Substitutions in a nanobody directed at a BetI-type repressor

The target was the BetI-type transcriptional repressor C-terminal domain-containing protein of Burkholderia cepacia.

Target sequence: MTAEGRLEKVVRLLLEDGKQPRTQSLFVNFWALVQTQEFARKMLEEGYGFQRRVIAGFMEAVNPALSQAALARRAALVTAQIEGLIVLIPQRNRFPSDIKGIEDDAVMAVLALAKAP

Starting nanobody, numbered sequentially along the chain: EVQLLESGGGEVQPGGSLRLSCAASGFDIDLVDVSWYRQAPGKQREWVSIIEIGGSTKYAESVKGRFTISRDNAKNTLYLQMSSLRAEDTAVYYCARPLISLLPLGPDDEFYWGQGTLVTVKP

Structure prediction before any mutation:
């Protein structure tokens, strides 16, 4: 499987995880705890830090010429896109009909970002 | 949909061996951290082993040197090879993956779980 194919698969996996009602419930409640609880803030920082590092690794395989700083920033944007889409998913595991198919555009955006000079 | 199906449990004498399997569907097993947990009667579920997305493996101290976690990406299957089994290894064994891939939330992580497979080590 190509480096691009692996990056696509991990992005699609994260998007599918985000559609599940249990995932959305956990995510919203966890963010609520972050507002008042230091342990939740630390868990969030560590968890997203891990996620960014893993995504950066997939992006580096696609474009080995990128600096570590560029990889970190781009991985953060990928994470932000995925999290933003989780917030926008209505209940019942699907996007509104006017943006049906946005997953393909999200993948395309991530691949374009990984390949950019 | 995400599904995990454990098999390979059974009865074994002390010092014996078993290999547990966990067939995964709905995701590619090499793109997530996947784990084995176990629950002895009357006890809390406890972590046994993990294989991370990059292939790194870790083990609970109580099983280190006796158990080996592995996966076969072509079969989308996680394995736990157990040897030198002891009475305290008697438990229902579960495979698990995080509910949110690549976002570990520490000890309070939510997981997808299989139904479990019973391992009984005779006294």
């Amino acid at each position: 499987m190509t480096a691009e194919g692996r990056l696509e698969k991990v992005v699609r996996l994260l998007l599918e995880d985000g559609k599940q009602p249990r995932t959305q419930s956990l995510f919203v409640n966890f963010w609520a705890l972050v507002q008042t609880q230091e342990f939740a803030r630390k868990m969030l920082e560590e968890g997203y830090g891990f996620q960014r590092r893993v995504i950066a690794g997939f992006m580096e395989a696609v474009n080995p010429a990128l600096s570590q700083a560029a990889l970190a920033r781009r991985a953060a944007l990928v994470t932000a896109q995925i999290e933003g889409l989780i917030v926008l998913i209505p209940q019942r595991n699907r996007f509104p009909s006017d943006i049906k198919g946005i997953e393909d555009d999200a993948v395309m955006a991530v691949l374009a970002l990984a390949k950019a000079p | 949909e995400v599904q995990l199906l454990e098999s390979g449990g059974g009865e074994v004498q002390p010092g014996g061996s078993l290999r547990l399997s966990c067939a995964a569907s709905g995701f590619d097993i090499d793109l997530v951290d996947v784990s084995w947990y176990r629950q002895a009667p009357g006890k809390q579920r406890e972590w046994v082993s993990i294989i991370e997305i990059g292939g790194s493996t870790k083990y609970a101290e109580s099983v280190k040197g006796r158990f080996t976690i592995s996966r076969d990406n072509a079969k989308n299957t996680l394995y736990l090879q157990m040897s030198s089994l002891r009475a305290e290894d008697t438990a229902v064994y579960y495979c698990a993956r995080p509910l949110i891939s690549l976002l570990p939330l520490g000890p309070d992580d939510e997981f997808y779980w299989g139904q479990g497979t019973l391992v009984t080590v005779k006294p």

All structures and outcomes were computational predictions, untested by experiment.

1. Leu31→Ile in CDR1 and Ile53→Val in CDR2 left predicted affinity about level with the starting design, which remained the baseline. Ile31 kept leucine's contacts with target Lys9 and Phe58 and added Val10 and Leu13, while Val53 still met Phe58. This patch appeared to accept similar aliphatic side chains without rewarding the extra contacts.

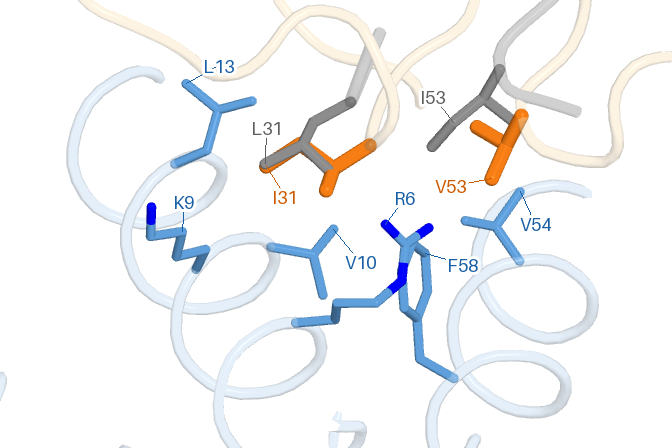
Leu31→Ile and Ile53→Val near target Lys9, Val10, Leu13 and Phe58, with old side chains gray, new ones orange and target residues blue. The close-ups each come from a single predicted structure, whose polar contacts are dashed; the text counts only contacts that most of the models share.

2. Pro104→Thr and Glu110→Val, both in CDR3, made little difference in silico and were not kept. Proline had rested on target Phe50, whereas threonine only grazed Gly47. Valine exchanged a salt bridge to target Arg22 for nonpolar contact with Leu26, which may have offset the losses.

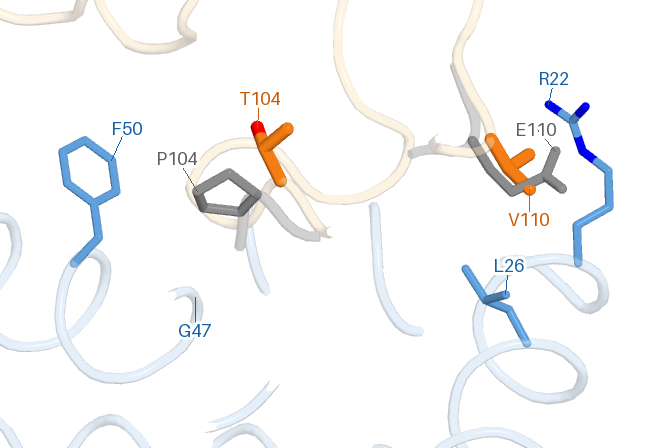
Pro104→Thr and Glu110→Val beside target Arg22, Leu26, Gly47 and Phe50.

3. Asp30→Gly in CDR1 and Arg97→Asn in CDR3 caused a large predicted loss. The original residues had formed salt bridges with target Arg6 and Asp17, respectively, and the variant could not be placed reliably. Either missing charge could have been responsible.

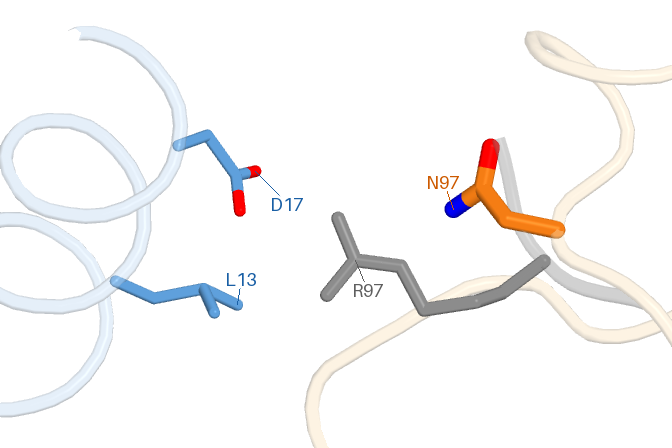
Arg97→Asn, overlaid on the baseline pose, near target Leu13 and Asp17.

4. With Phe27→Arg and Asp33→Gly in CDR1, predicted affinity decreased sharply. The original residues had only brushed target Leu13 and Phe50, respectively, so direct contacts did not explain why no dependable pose emerged. The substitutions may have disturbed the shape of the loop.

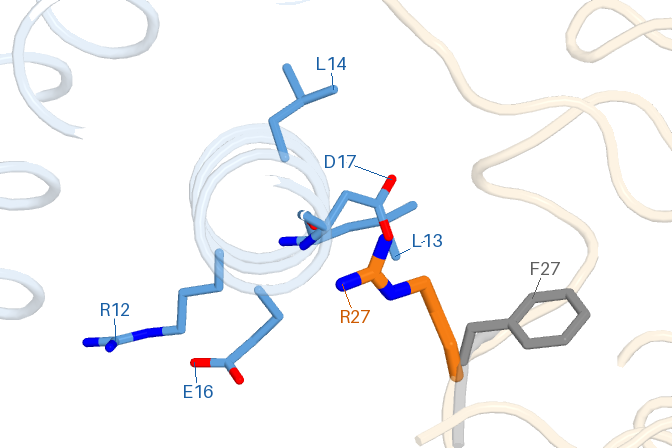
Binder Phe27→Arg, overlaid on the baseline pose, near target Arg12, Leu13 and Glu16.

5. The CDR3 pair Arg97→Gln and Glu110→Gly greatly underperformed the baseline in silico. It removed the charges that had paired with target Asp17 and Arg22, and the binding mode became uncertain. Since the Glu110 bridge had been dispensable in round 2, Arg97 was the likelier source of the loss.

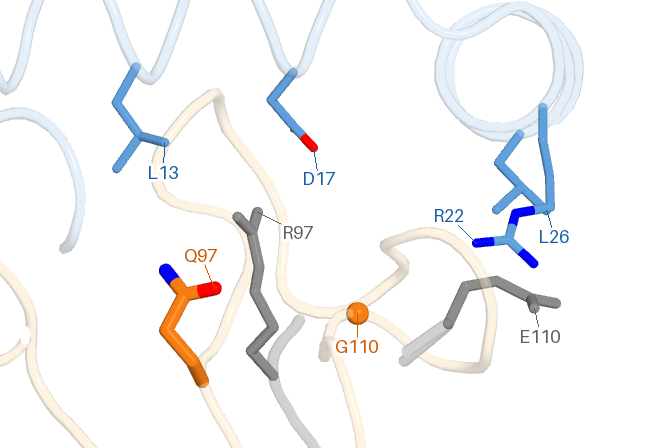
Arg97→Gln and Glu110→Gly with target Leu13, Asp17, Arg22 and Leu26.

6. Arg97→Tyr with Ser101→Gly in CDR3 gave a large predicted loss and no trustworthy pose. Serine had lain against target Leu13 and hydrogen-bonded to Asp17 through both backbone and side chain. Tyrosine lacked arginine's charge and glycine lacked serine's hydroxyl, so both side-chain links to Asp17 were removed together.

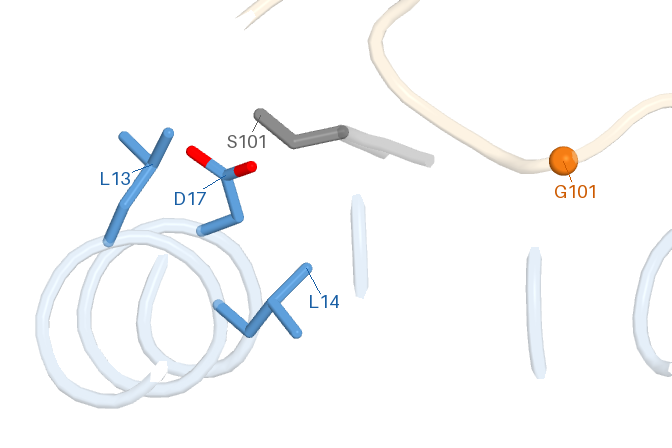
Ser101→Gly, overlaid on the baseline pose, beside target Leu13, Leu14 and Asp17.

7. Arg97→Trp and Leu99→Glu in CDR3 lowered predicted affinity steeply, leaving the complex poorly defined. Leu99 had packed against target Arg22. Glutamate could in principle have paired with that residue, but apparently did not compensate for an aromatic ring replacing the charged partner of target Asp17.

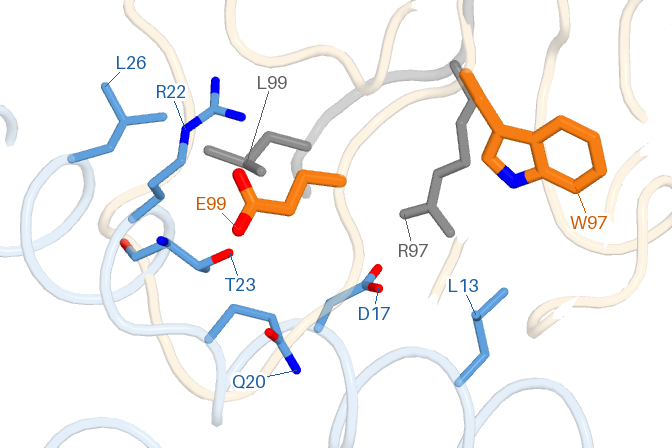
Arg97→Trp and Leu99→Glu, overlaid on the baseline pose, near target Asp17, Arg22 and Thr23.

8. Leu105→Phe in CDR3 was roughly neutral in silico and was not adopted. The ring preserved contacts with target Leu26 and Phe30 and also reached Phe27. Meanwhile, target Arg22 lost its salt bridge to binder Glu110 and gained a backbone hydrogen bond from binder Asp109. There seemed to be room for more bulk, but no net benefit.

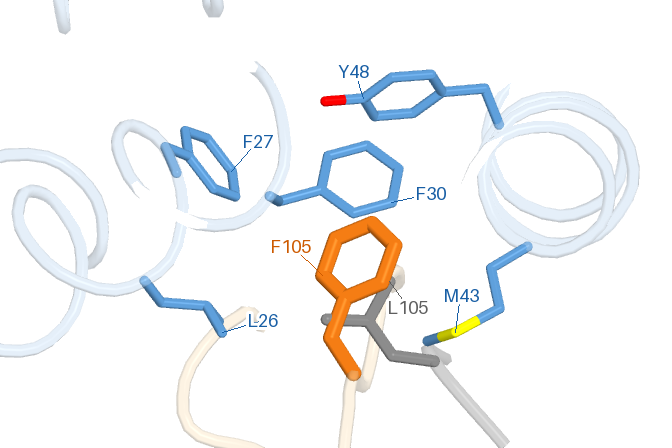
Leu105→Phe among target Leu26, Phe27 and Phe30.

9. Arg97→Gln alone produced a large predicted loss, with no reliable placement on the target. Glutamine could offer hydrogen bonds but no positive charge to target Asp17. This round isolated position 97 and suggested that losing its salt bridge was enough to account for rounds 3, 5, 6 and 7.

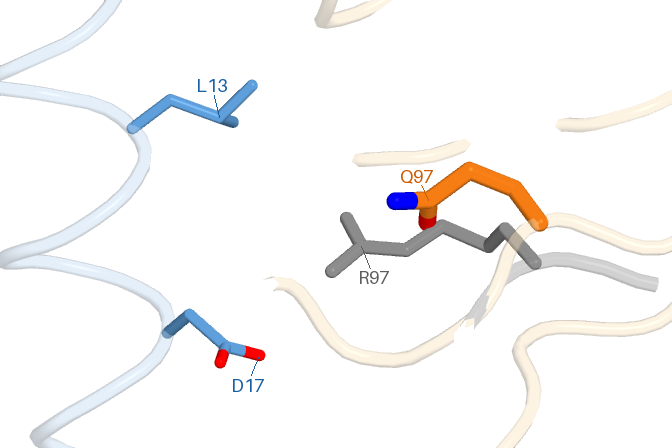
Arg97→Gln next to target Leu13 and Asp17.

10. Ser101→Ala far outperformed the starting design in silico and became the baseline. Alanine gave up the side-chain hydrogen bond to target Asp17 but retained the backbone bond and the contact with Leu13. Elsewhere, binder Leu102 gained a backbone hydrogen bond to target Gln51, while binder Pro104 and Asp108 met target Gly47 and Phe30, respectively. A methyl group, cheaper to bury than a hydroxyl, may have let CDR3 seat more closely.

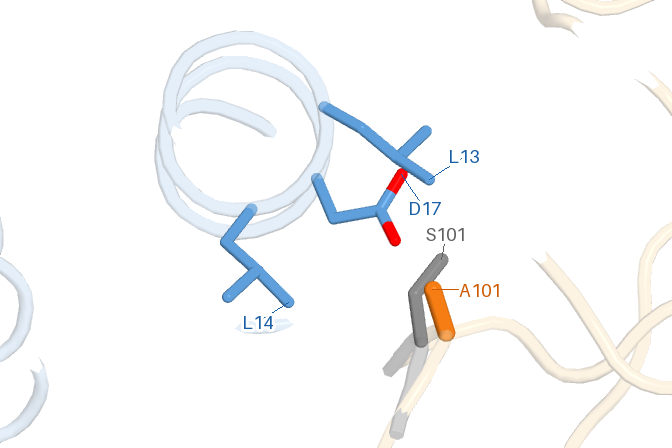
Ser101→Ala beside target Leu13, Leu14 and Asp17.

11. Leu31→Trp in CDR1 and Ile100→Glu in CDR3 decreased predicted affinity greatly, and no convincing pose was found. Leu31 had contacted target Lys9 and Phe58, and Ile100 had lain against target Thr23, Leu26 and Phe27. Crowding by tryptophan or a negative charge on a largely nonpolar patch could each have explained the result.

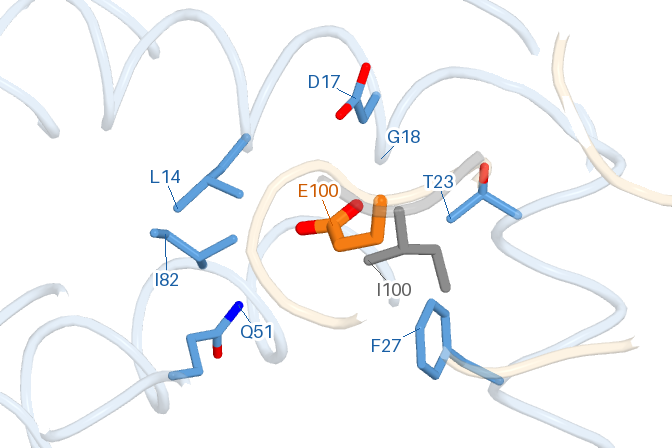
Ile100→Glu near target Asp17, Thr23 and Phe27.

12. Asp30→Asn with Leu99→Tyr underperformed by a wide margin in silico. Asn30 lost the salt bridge to target Arg6 and made no lasting contact, whereas Tyr99 kept target Arg22 and Thr23 and added Gln20. The contacts gained by binder residues 102, 104 and 108 in round 10 also vanished, suggesting a shifted CDR3, although neither substitution could be blamed alone.

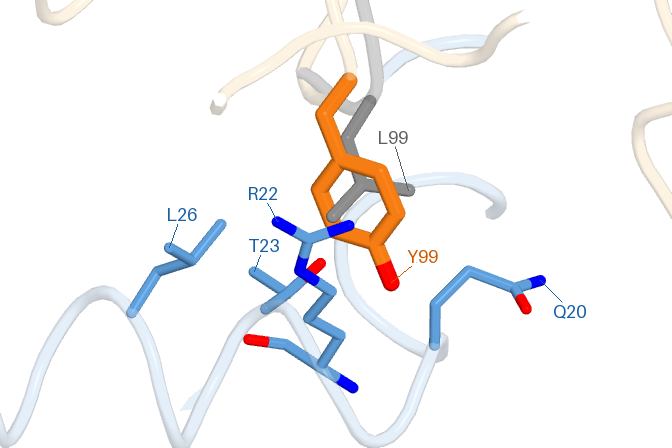
Leu99→Tyr with target Gln20, Arg22, Thr23 and Leu26.

13. Leu102→Tyr and Asp108→Val in CDR3 yielded a predicted gain, and both entered the baseline. Tyrosine kept target Leu14, Val54 and a backbone hydrogen bond with Gln51, and added packing against Val10 and Gln51. Valine, like aspartate, touched target Phe30. Binder Ala101 gained a backbone bond to target Gln51, although binder Pro104 and Leu105 left target Gly47 and Leu26. Fuller packing by the ring, a less polar neighbor for Phe30, or both may have helped.

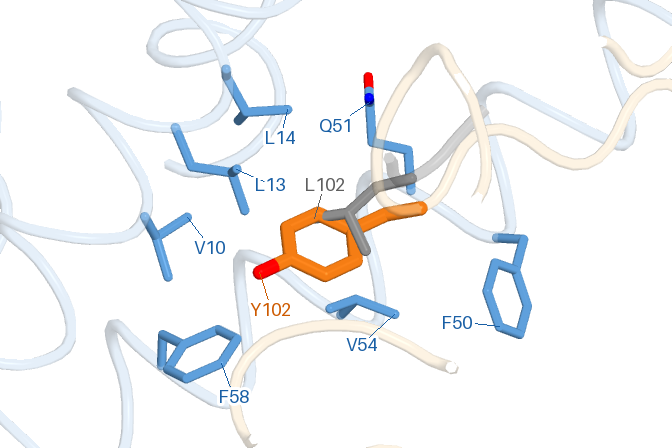
Leu102→Tyr among target Val10, Leu14, Gln51 and Val54.

14. Ile100→Lys and Val108→Asp left predicted affinity essentially unchanged, so the baseline stood. Lysine maintained packing against target Thr23 and Phe27, probably through its hydrocarbon stem, and formed a salt bridge with Glu83. Asp108 held no stable contact with target Phe30, and binder Ala101 and Pro104 lost their links to target Gln51 and Phe50. Gains and losses may have cancelled.

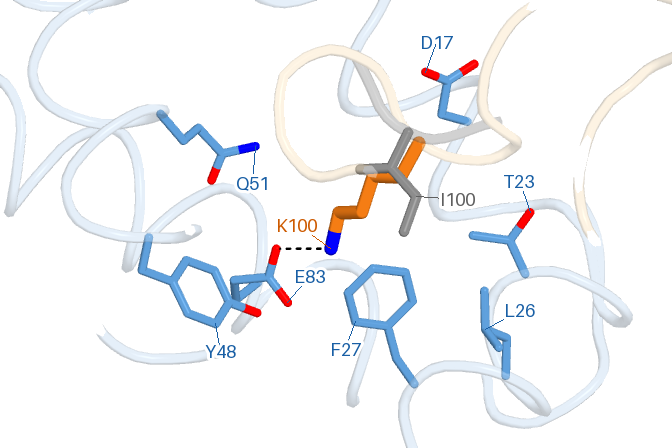
Ile100→Lys near target Thr23, Phe27 and Glu83.

15. Asp33→Leu in CDR1 and Glu110→Phe in CDR3 increased predicted affinity and were carried forward. Asp33 had lacked a stable partner, whereas leucine reached target Phe50. Phe110 traded the salt bridge with target Arg22 for packing against Leu26, Phe27 and Phe30, and binder Pro107 met target Met43, though binder Val108 left Phe30. Both substitutions put nonpolar side chains on hydrophobic surface, a plausible source of the joint gain.

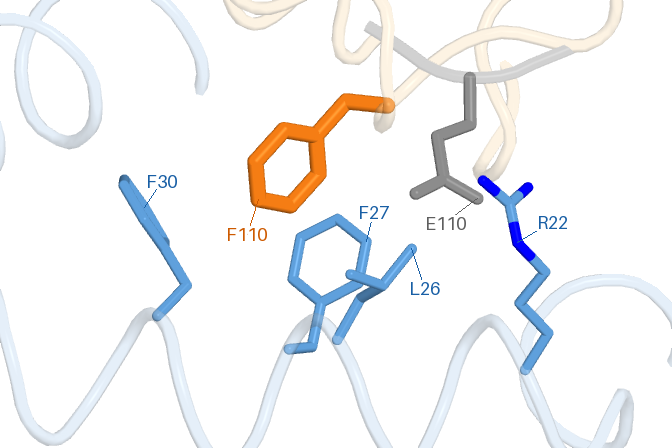
Glu110→Phe with target Arg22, Leu26, Phe27 and Phe30.

16. Ala101→Phe underperformed the baseline in silico. Alanine had sat against target Leu13, with backbone hydrogen bonds to Asp17 and Gln51. Phenylalanine instead lay among target Phe27, Phe30, Gly47 and Tyr48, while binder Leu103 lost its hold on target Phe27 and Tyr48. The ring was probably too large for alanine's site and forced a rearrangement.

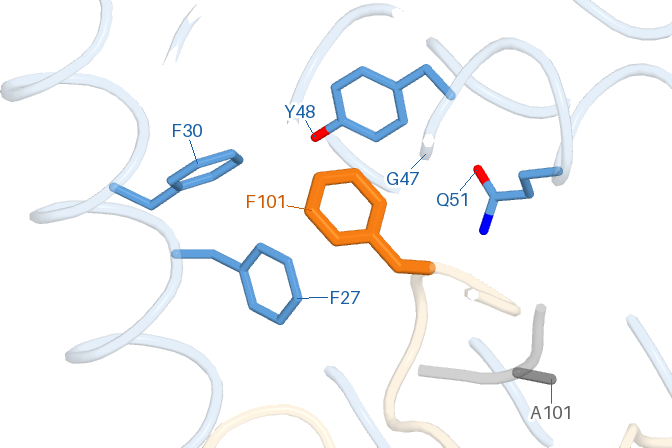
Ala101→Phe near target Phe27, Phe30, Gly47 and Tyr48, with the earlier binder overlaid on the new pose.

17. Leu99→Tyr and Phe110→Leu resulted in a predicted loss. Tyrosine exchanged contact with target Thr23 for Arg22 and Leu26, hydrogen-bonding to Arg22, while binder Asp109 lost its backbone bond to that arginine. Leu110 retained target Leu26 but not Phe27 or Phe30. Reduced aromatic packing was a plausible cause, although Tyr99 had also accompanied the loss in round 12.

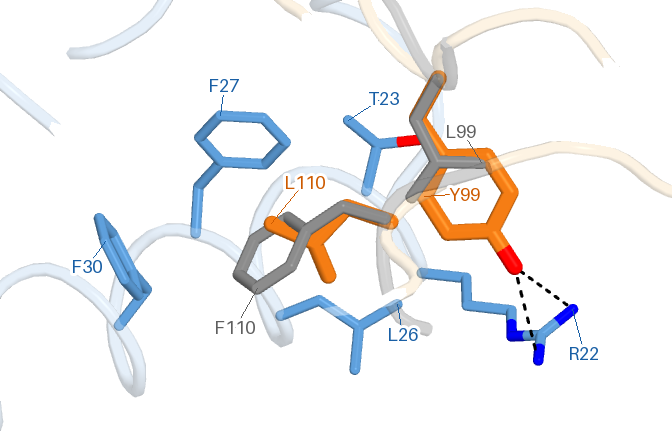
Leu99→Tyr and Phe110→Leu beside target Arg22, Thr23, Leu26, Phe27 and Phe30.

18. With Arg97→Gly and Gly106→Ala in CDR3, predicted affinity fell far below the baseline and the pose could not be established. Gly106 had only skimmed target Met43, whereas Arg97 had paired with target Asp17. An effect of alanine on loop shape could not be excluded, but the loss matched every other replacement of Arg97.

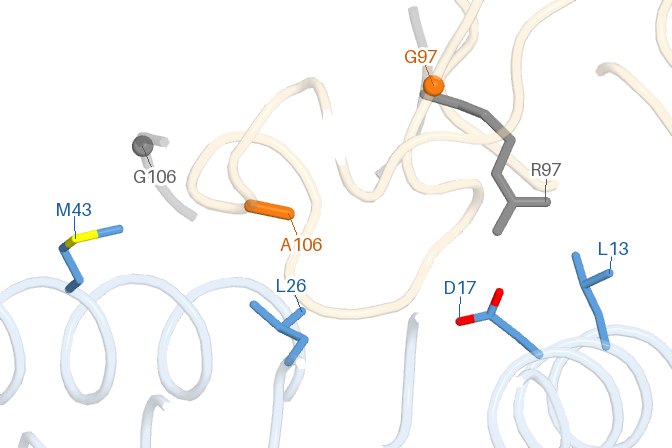
Arg97→Gly and Gly106→Ala with target Leu13, Asp17, Leu26 and Met43.

The best design overall was that of round 15, which far outperformed the start in silico and had a confidently predicted interface. It carried Asp33→Leu, Ser101→Ala, Leu102→Tyr, Asp108→Val and Glu110→Phe.

Final sequence: EVQLLESGGGEVQPGGSLRLSCAASGFDIDLVLVSWYRQAPGKQREWVSIIEIGGSTKYAESVKGRFTISRDNAKNTLYLQMSSLRAEDTAVYYCARPLIAYLPLGPVDFFYWGQGTLVTVKP

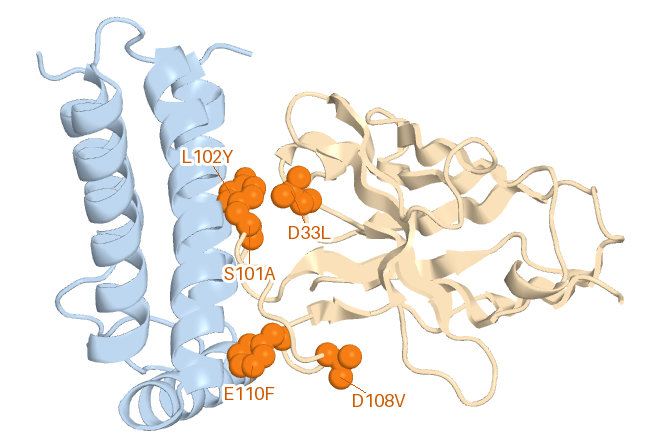
The final complex, with the target pale blue, the binder pale orange and side chains that differ from the start as orange spheres.

The predictions favored a largely hydrophobic CDR3 anchored by Arg97 opposite target Asp17. At binder position 101 they preferred small, nonpolar alanine, whose backbone bonded to target Asp17 and Gln51. They also favored Tyr102 against target Val10, Leu14 and Val54, Phe110 against target Leu26, Phe27 and Phe30, and Leu33 against target Phe50, although these gains came from paired substitutions and the accompanying Val108 ended without a steady contact. Binder Leu99, Ile100, Leu103, Pro104, Leu105 and Pro107 completed the CDR3 packing, and Leu31 and Ile53 covered target Phe58. Acidic binder residues Asp28 and Asp30 paired with target Lys9 and Arg6.

The changes most clearly disfavored in silico were replacing Arg97 and placing a bulky ring at 101. On the weaker evidence of paired substitutions, the predictions also argued against neutralizing Asp30, introducing Trp31, Tyr99 or Glu100, shrinking Phe110, and combining Arg27 with Gly33 in the binder.